The target is the HupH hydrogenase expression protein C-terminal domain-containing protein from Pseudomonadota, possibly a single domain of it: MNGNAAPLLHEIAALLDSLARTGEGGSVQLNGLPLLPGDYEALQEALGEGELSAELQALGLTQIRETALHGVWWVTHRNSAHEVMTESIEVTRCPALLQTPAEDVSEAAQRLRERLQAN

The starting design is a 71-residue minibinder: MSRDMRLGLSILDGAAQNPKNREQMRRSLVDGEDVPFTNPDAKDLADFIKEILKESDNEEFKKAIKEILSQ

Modelled complex:
């Protein structure tokens, strides 16, 4: 295993242990680390691919992909030129970006009621 | 906290791992300086966050920005 993949996998394992025990996980930022292509390949192979993915288009493309390890998510933010800006591993039952904020739900409910009353 | 705020913070967490980008974004977003960014992605992120700050007075969001950038 390449030099930086094993420490990262140990960190992810500790976060997954914490998630299983307490409901709290965490994240590992990849873009601040001196990772070689072999390190990324080792991480990808170890984590695998799951069945869930999502995309969000705002400031470029954000991709959120669950790995084969449930609760371990690969999050990639790209700029408008499709280049990776940031990349992280999030250990959680549901990434916060996928959860609709309560405020946004309240606003949507109000908007729908207003549309129904306008007619 | 809105989804745009959550997205901005998510990207900011990663972008702040680079010390130069962190310092330039802190000067721009926290200290209010007119910063000549060396990284256009960091500039675009700072501009995205500035637009949110112009439209919202959310203290949780402001606190999170400061915490991320004041490392």
């Amino acid at each position: 295993m390449n030099g930086n993949a094993a420490p990262l996998l140990h960190e992810i394992a500790a976060l997954l242990d914490s998630l299983a025990r307490t409901g709290e996980g965490g994240s590992v930022q990849l873009n601040g680390l001196p990772l070689l292509p072999g390190d990324y390949e080792a991480l990808q192979e170890a984590l695998g691919e799951g069945e869930l993915s999502a995309e969000l288009q705002a400031l470029g493309l954000t991709q959120i992909r669950e790995t084969a390890l449930h609760g371990v998510w690969w999050v990639t933010h790209r700029n408008s030129a499709h280049e990776v800006m940031t990349e992280s591993i999030e250990v959680t039952r549901c990434p916060a970006l996928l959860q609709t904020p309560a405020e946004d739900v309240s606003e949507a409910a109000q908007r729908l009621r207003e549309r129904l009353q306008a007619n | 906290m809105s989804r745009d705020m959550r997205l901005g913070l998510s990207i900011l967490d990663g972008a702040a791992q680079n010390p130069k980008n962190r310092e330039q974004m802190r000067r721009s977003l926290v200290d209010g300086e007119d910063v000549p960014f060396t990284n256009p992605d960091a500039k675009d992120l700072a501009d995205f966050i500035k637009e949110i700050l112009k439209e919202s007075d959310n203290e949780e969001f402001k606190k999170a920005i400061k915490e991320i950038l004041s490392q």

The binder's first helix lies across the target's strand residues Gln29, Leu56 and His77 and reaches the stretch from Ala96 to Pro101. Its third helix meets the target's Leu59, Asn79 and Met85. All structures and binding effects described here come from computation rather than experiment. Each variant is built on, and compared with, the working design, meaning the best one so far.

## Arg3Lys/Asp41Thr

The Arg3Lys/Asp41Thr variant ranks far worse than the starting design. In helix 1, the binder's Arg3 hydrogen-bonds to target Thr100 and the Leu97 backbone, while Asp41 in helix 3 bonds to target Asn79. Lysine and threonine may fail to reproduce these bonds, but the variant cannot be placed reliably on the target, and neither edit can be blamed alone.

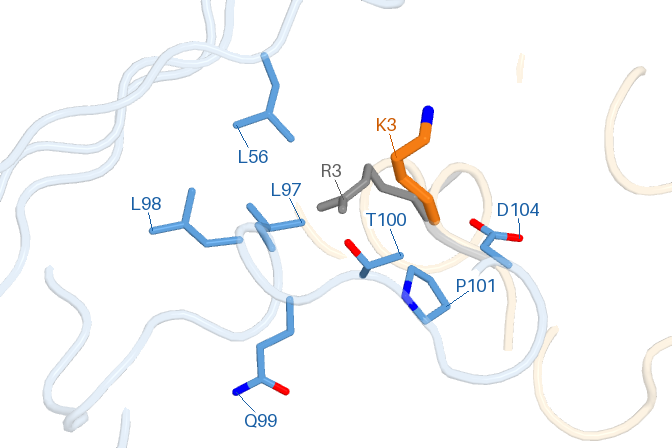
Arg3Lys near target Leu97, Thr100 and Pro101, with the old side chain in gray, the new one in orange and target residues in blue. These views use one predicted model apiece and draw its polar contacts as dashes; the text follows the consensus of the predictions, so the two can differ.

## Gly14Arg

With Gly14Arg, predicted affinity decreases sharply. The backbone of this helix 1 glycine hydrogen-bonds to target Asn31. So close an approach may leave no room for arginine, although the variant gives no dependable pose in which to check this.

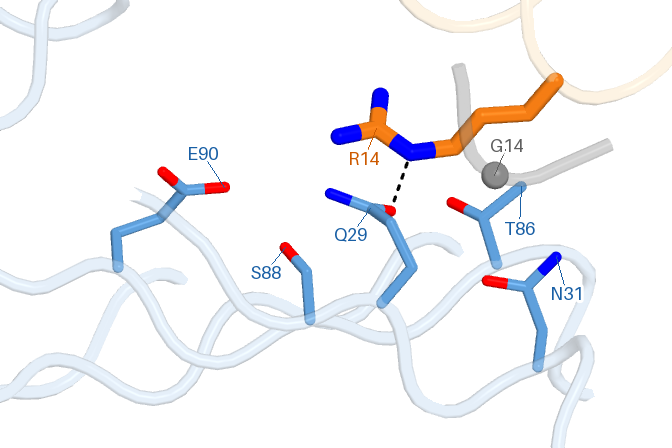
Gly14Arg with target Gln29, Asn31 and Thr86.

## Leu7Ala

Leu7Ala, in helix 1, scores about level with the starting design. Leucine rests against target Leu97, which alanine only grazes. Some contacts elsewhere are lost, while binder Phe48 gains one with target Ala58, perhaps in compensation. Leucine stays.

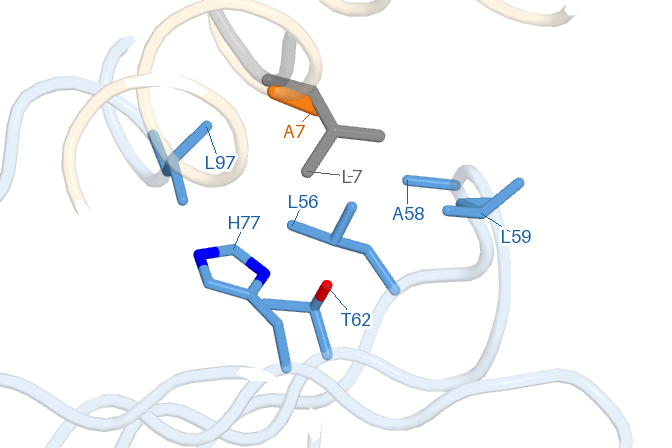
Leu7Ala among target Leu56, Ala58, His77 and Leu97.

## Arg6Leu

The Arg6Leu variant is a better predicted binder and becomes the working design. From helix 1, arginine hydrogen-bonds to the target backbone at Ala96 and Gln99, whereas leucine just brushes target Ala96, Leu97 and Pro101. The contacts do not explain the gain, though a neutral side chain may cost less to desolvate beside these nonpolar residues.

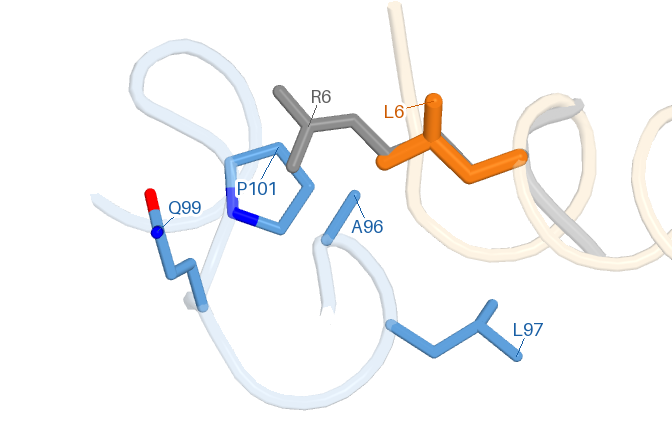
Arg6Leu beside target Ala96, Leu97, Gln99 and Pro101.

## Asp41Asn/Asn58Asp

Together, Asp41Asn/Asn58Asp are expected to hurt binding. Binder Asn41 keeps the hydrogen bond to target Asn79 and removes a negative charge near target Glu83. In a binder loop, however, Asp58 introduces one near target Glu103, where asparagine has no lasting contact. Repulsion there is plausible, but the edits are not separated.

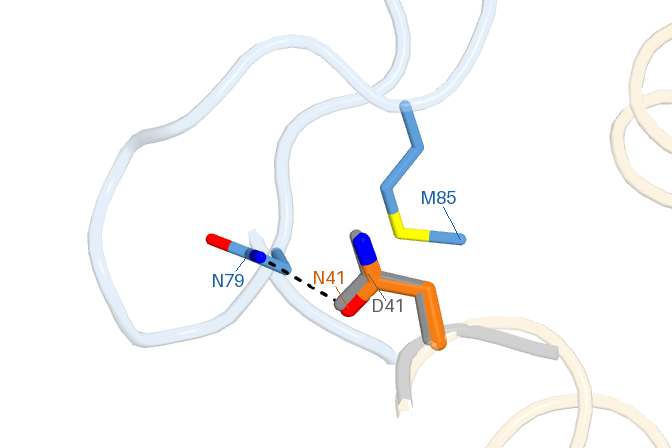
Asp41Asn with target Asn79 and Met85.

## Met1Arg

Met1Arg leaves predicted affinity essentially unchanged and is not kept. The binder's first residue exchanges a backbone hydrogen bond to target Glu103 for a glancing contact with target Asp104. A chain end may be too mobile to profit from the opposite charges.

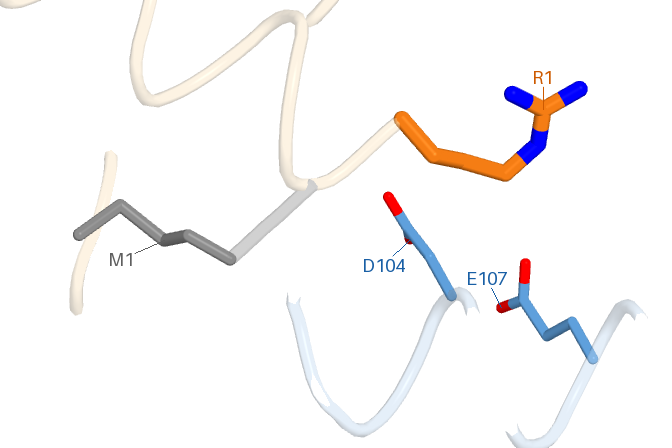
Met1Arg near target Asp104 and Glu107, with the old binder laid onto the new pose.

## Asp41Trp

Asp41Trp scores below the working design. Tryptophan lies against target Met85 and Thr86 but gives up aspartate's hydrogen bond to target Asn79. The added surface apparently does not repay the loss of that polar contact.

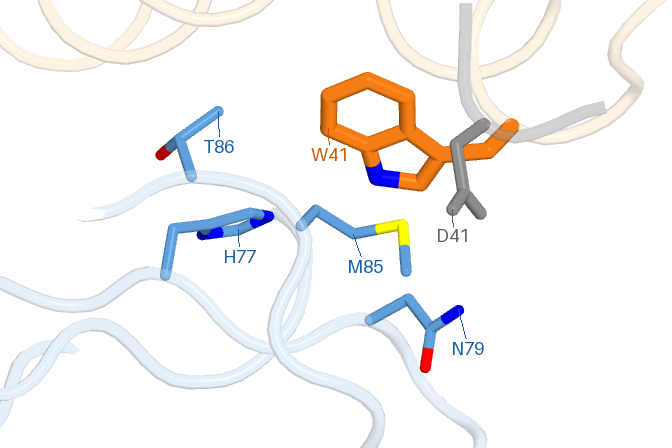
Asp41Trp with target Asn79, Met85 and Thr86.

## Ile52Gln/Ser56Ala

The Ile52Gln/Ser56Ala variant ranks about the same as the working design and is set aside. These binder positions, in helix 3 and the following loop, make no persistent contact with the target before or after, which fits the neutral result.

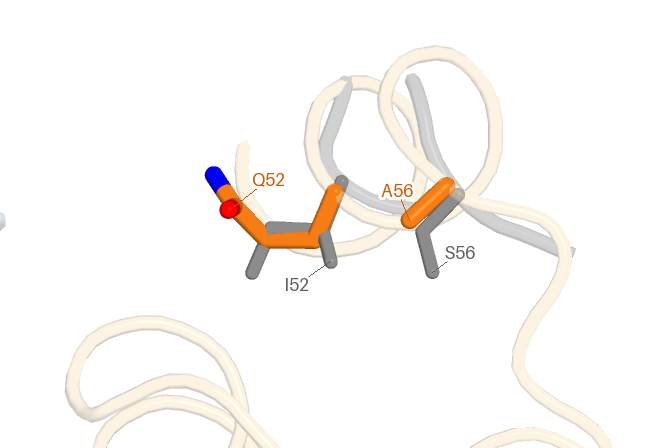
Ile52Gln/Ser56Ala, with no target residue close enough to be drawn.

## Ser10His/Asn58Asp

Ser10His/Asn58Asp yields a poorer predicted binder. In helix 1, serine's hydrogen bond to target His77 gives way to histidine's contacts with target Val75 and Leu97. Binder Asp58 again sits near the like-charged target Glu103. Either change could contribute.

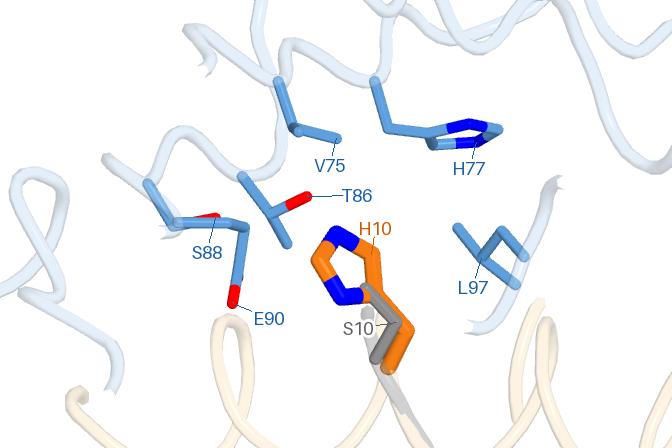
Ser10His with target Val75, His77 and Leu97.

## Ile11Tyr

With Ile11Tyr, predicted affinity increases, and the edit joins Arg6Leu in the working design. This helix 1 isoleucine touches target His77 and Met85. Tyrosine keeps those contacts, extends to target Ala58 and Leu59, and hydrogen-bonds to the target backbone at Gly60 and Arg78. A ring tipped with a hydroxyl seems to suit this mixture of nonpolar surface and available backbone.

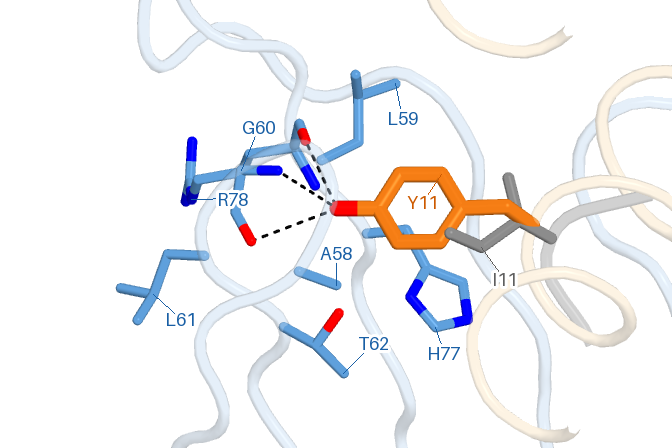
Ile11Tyr among target Ala58, Leu59, Gly60, His77 and Arg78.

## Ser10Gln

Ser10Gln ranks worse than the working design. Glutamine retains the hydrogen bond to target His77, adds one to target Glu90 and reaches target Leu97. Yet binder Leu7 loses target Leu56, and binder Tyr11 loses target Ala58. The longer side chain may make its new contacts at the expense of the helix's overall fit.

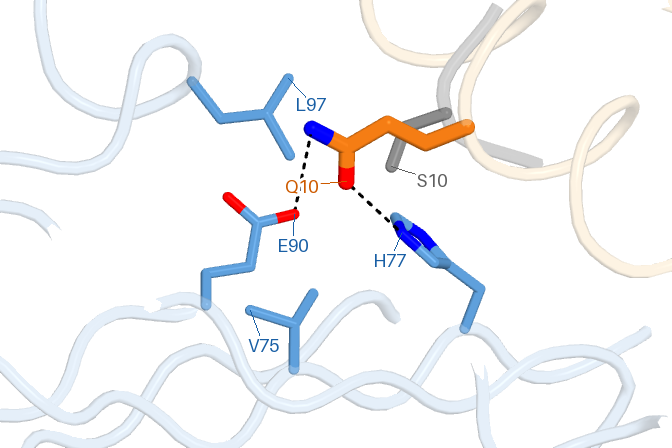
Ser10Gln with target His77, Glu90 and Leu97.

## Arg3Glu

Arg3Glu is expected to hurt binding. Arginine leans on target Leu56, bonds to the backbone of target Leu97 and, through its own backbone, bonds to target Asp104. Glutamate merely skims these residues, and its charge is probably unwelcome beside that aspartate.

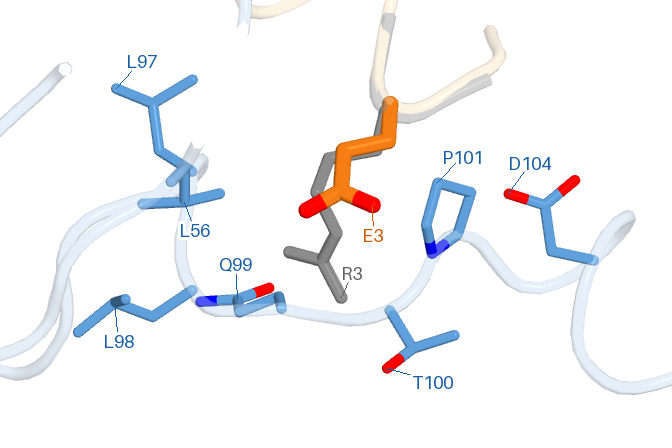
Arg3Glu near target Leu56, Leu97, Pro101 and Asp104.

## Ala15Leu

Ala15Leu scores on a par with the working design, which is left as it is. From helix 1, leucine settles against target Met85 and Thr86, which alanine scarcely reaches. Binder Leu45 meanwhile loses touch with target Met85, so the changes may cancel.

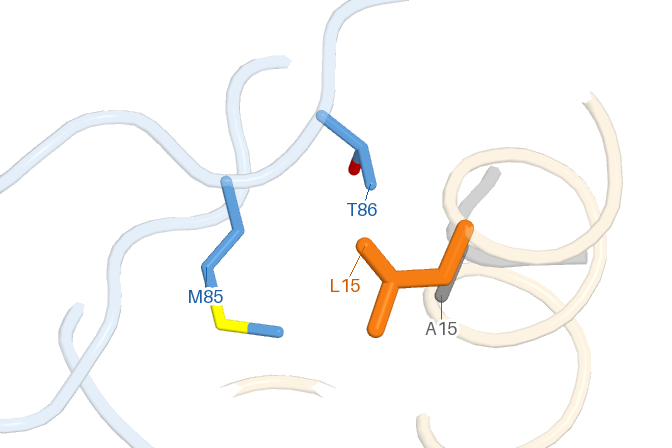
Ala15Leu beside target Met85 and Thr86.

## Leu45Tyr

The Leu45Tyr variant is a poorer predicted binder. Both side chains contact target Leu59 and Met85 from helix 3. However, binder Tyr11 loses target Ala58, and its bond to the target backbone at Gly60 moves to Leu59. This suggests that the new ring crowds its neighbour.

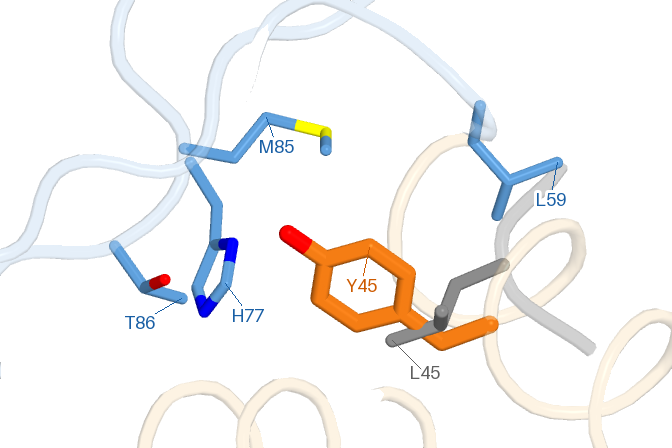
Leu45Tyr with target Leu59, His77 and Met85.

## Leu6Pro

Under Leu6Pro, predicted affinity decreases. Of leucine's light contacts, only that with target Leu97 remains, and binder Arg3 loses its backbone bond to target Asp104. Proline lacks the amide hydrogen used in helical bonding and may distort the start of helix 1.

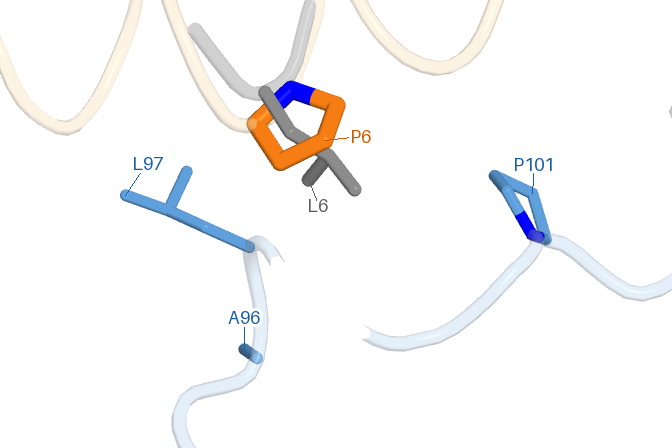
Leu6Pro beside target Ala96, Leu97 and Pro101.

## Leu6Phe/Phe48Glu

Leu6Phe/Phe48Glu scores far below the working design. Binder Phe6 rests on target Pro101, but in helix 3 Glu48 abandons phenylalanine's contacts with target Ala58 and Leu59. Binder Leu45 also parts from target Leu59. Uncovering this hydrophobic loop is the likelier cause, although neither edit is tested alone.

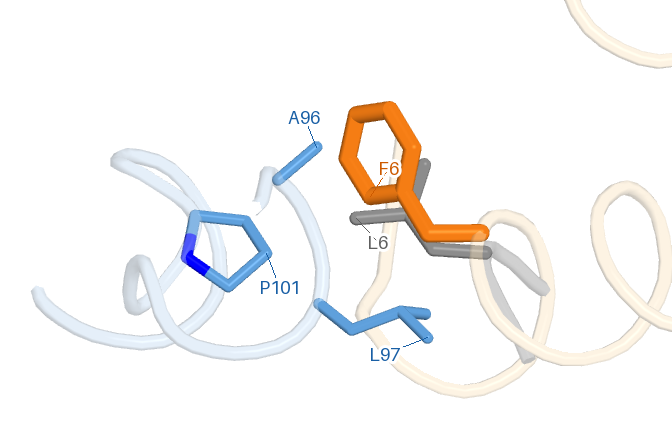
Leu6Phe beside target Ala96, Leu97 and Pro101.

## Ser10His

On its own, Ser10His ranks far worse than the working design. Histidine touches target Leu97 but forfeits the hydrogen bond to target His77, and the binder's Arg3 and Leu7 both lose contacts. Taken with the glutamine result, this suggests that the position needs a small side chain as well as a polar one.

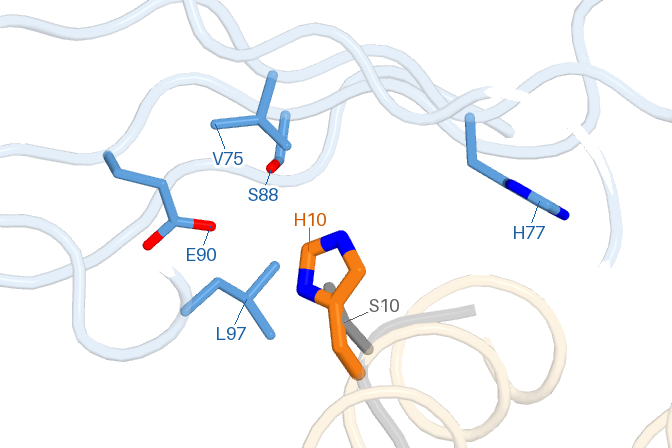
Ser10His among target Val75, His77, Glu90 and Leu97.

## Tyr11Ile/Ala15Leu

Tyr11Ile/Ala15Leu scores above the working design, and both edits are carried forward. The restored isoleucine keeps target His77 and Met85 but lacks tyrosine's bonds to the target backbone. Binder Leu15 meets target Thr86, and binder Asp13 gains a hydrogen bond to target Gln29. Because Ala15Leu is neutral alongside Tyr11, the positions appear coupled: leucine may help only when the smaller isoleucine sits a helical turn away.

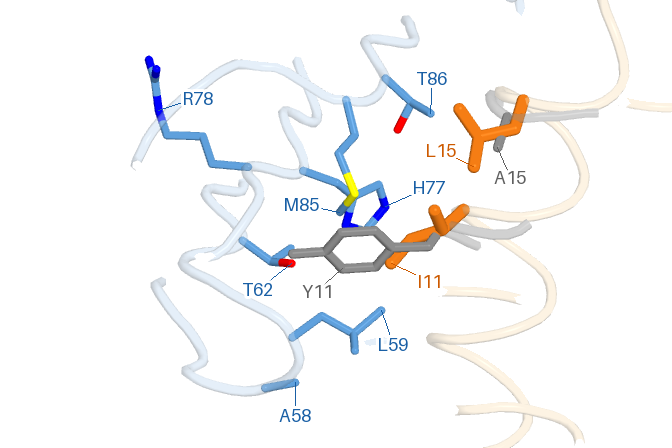
Tyr11Ile/Ala15Leu with target Leu59, His77, Met85 and Thr86.

## Asp44His

Asp44His makes no appreciable difference to predicted affinity and is not adopted. This helix 3 aspartate only grazes target Leu59, and histidine makes no consistent contact, as befits a position at the rim of the interface.

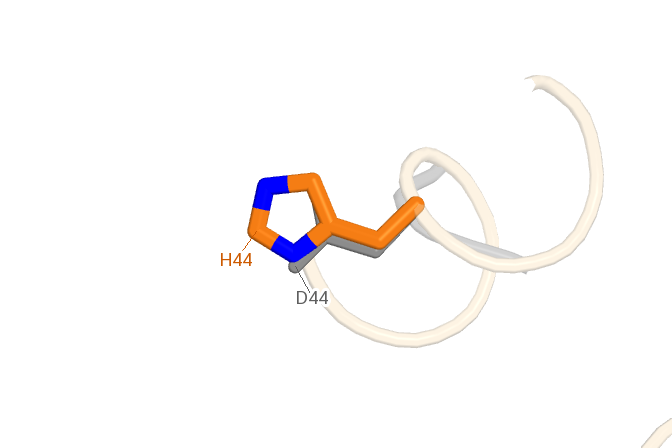
Asp44His, with no target residue near enough to be shown.

## What the predictions favor

The best design overall comes from the Tyr11Ile/Ala15Leu variant: MSRDMLLGLSILDGLAQNPKNREQMRRSLVDGEDVPFTNPDAKDLADFIKEILKESDNEEFKKAIKEILSQ

It differs from the starting design only by Arg6Leu/Ala15Leu, yet ranks far better, and its interface is predicted with confidence.

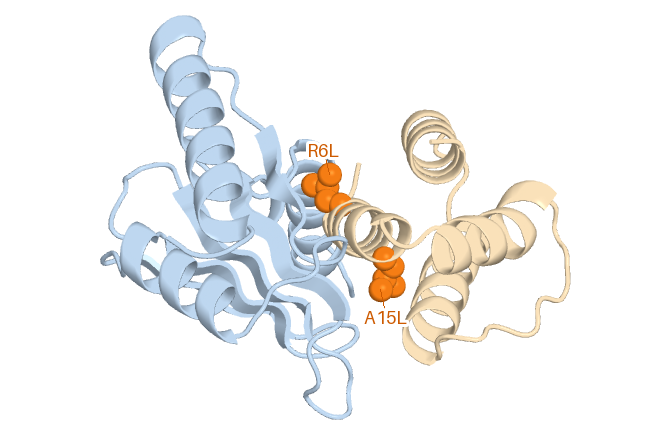
The whole final complex, with the target in pale blue, the binder in pale orange and side chains that differ from the start as orange spheres.

The predictions favor a binder whose first helix carries most of the interface. They prefer arginine at position 3, bonding to target Thr100 and the Leu97 backbone, and a small serine at position 10, bonding to target His77. Leucine ranks above arginine or proline at position 6, while position 7 accepts leucine or alanine. Positions 11 and 15 are best chosen together. Tyrosine at 11 is expected to help when 15 is alanine, but isoleucine at 11 with leucine at 15 ranks higher, covering target His77, Met85 and Thr86.

In helix 3, the favored arrangement has aspartate at 41 bonding to target Asn79, leucine rather than tyrosine at 45, and probably a hydrophobic residue such as phenylalanine at 48 against target Leu59. Binder positions 1, 44, 52 and 56 are indifferent to the edits tried. The changes to avoid are added bulk at 10, arginine at 14, tryptophan at 41, proline at 6 and negative charge at 3. Negative charge at 48 or 58 is also suspect, though that evidence comes only from paired edits.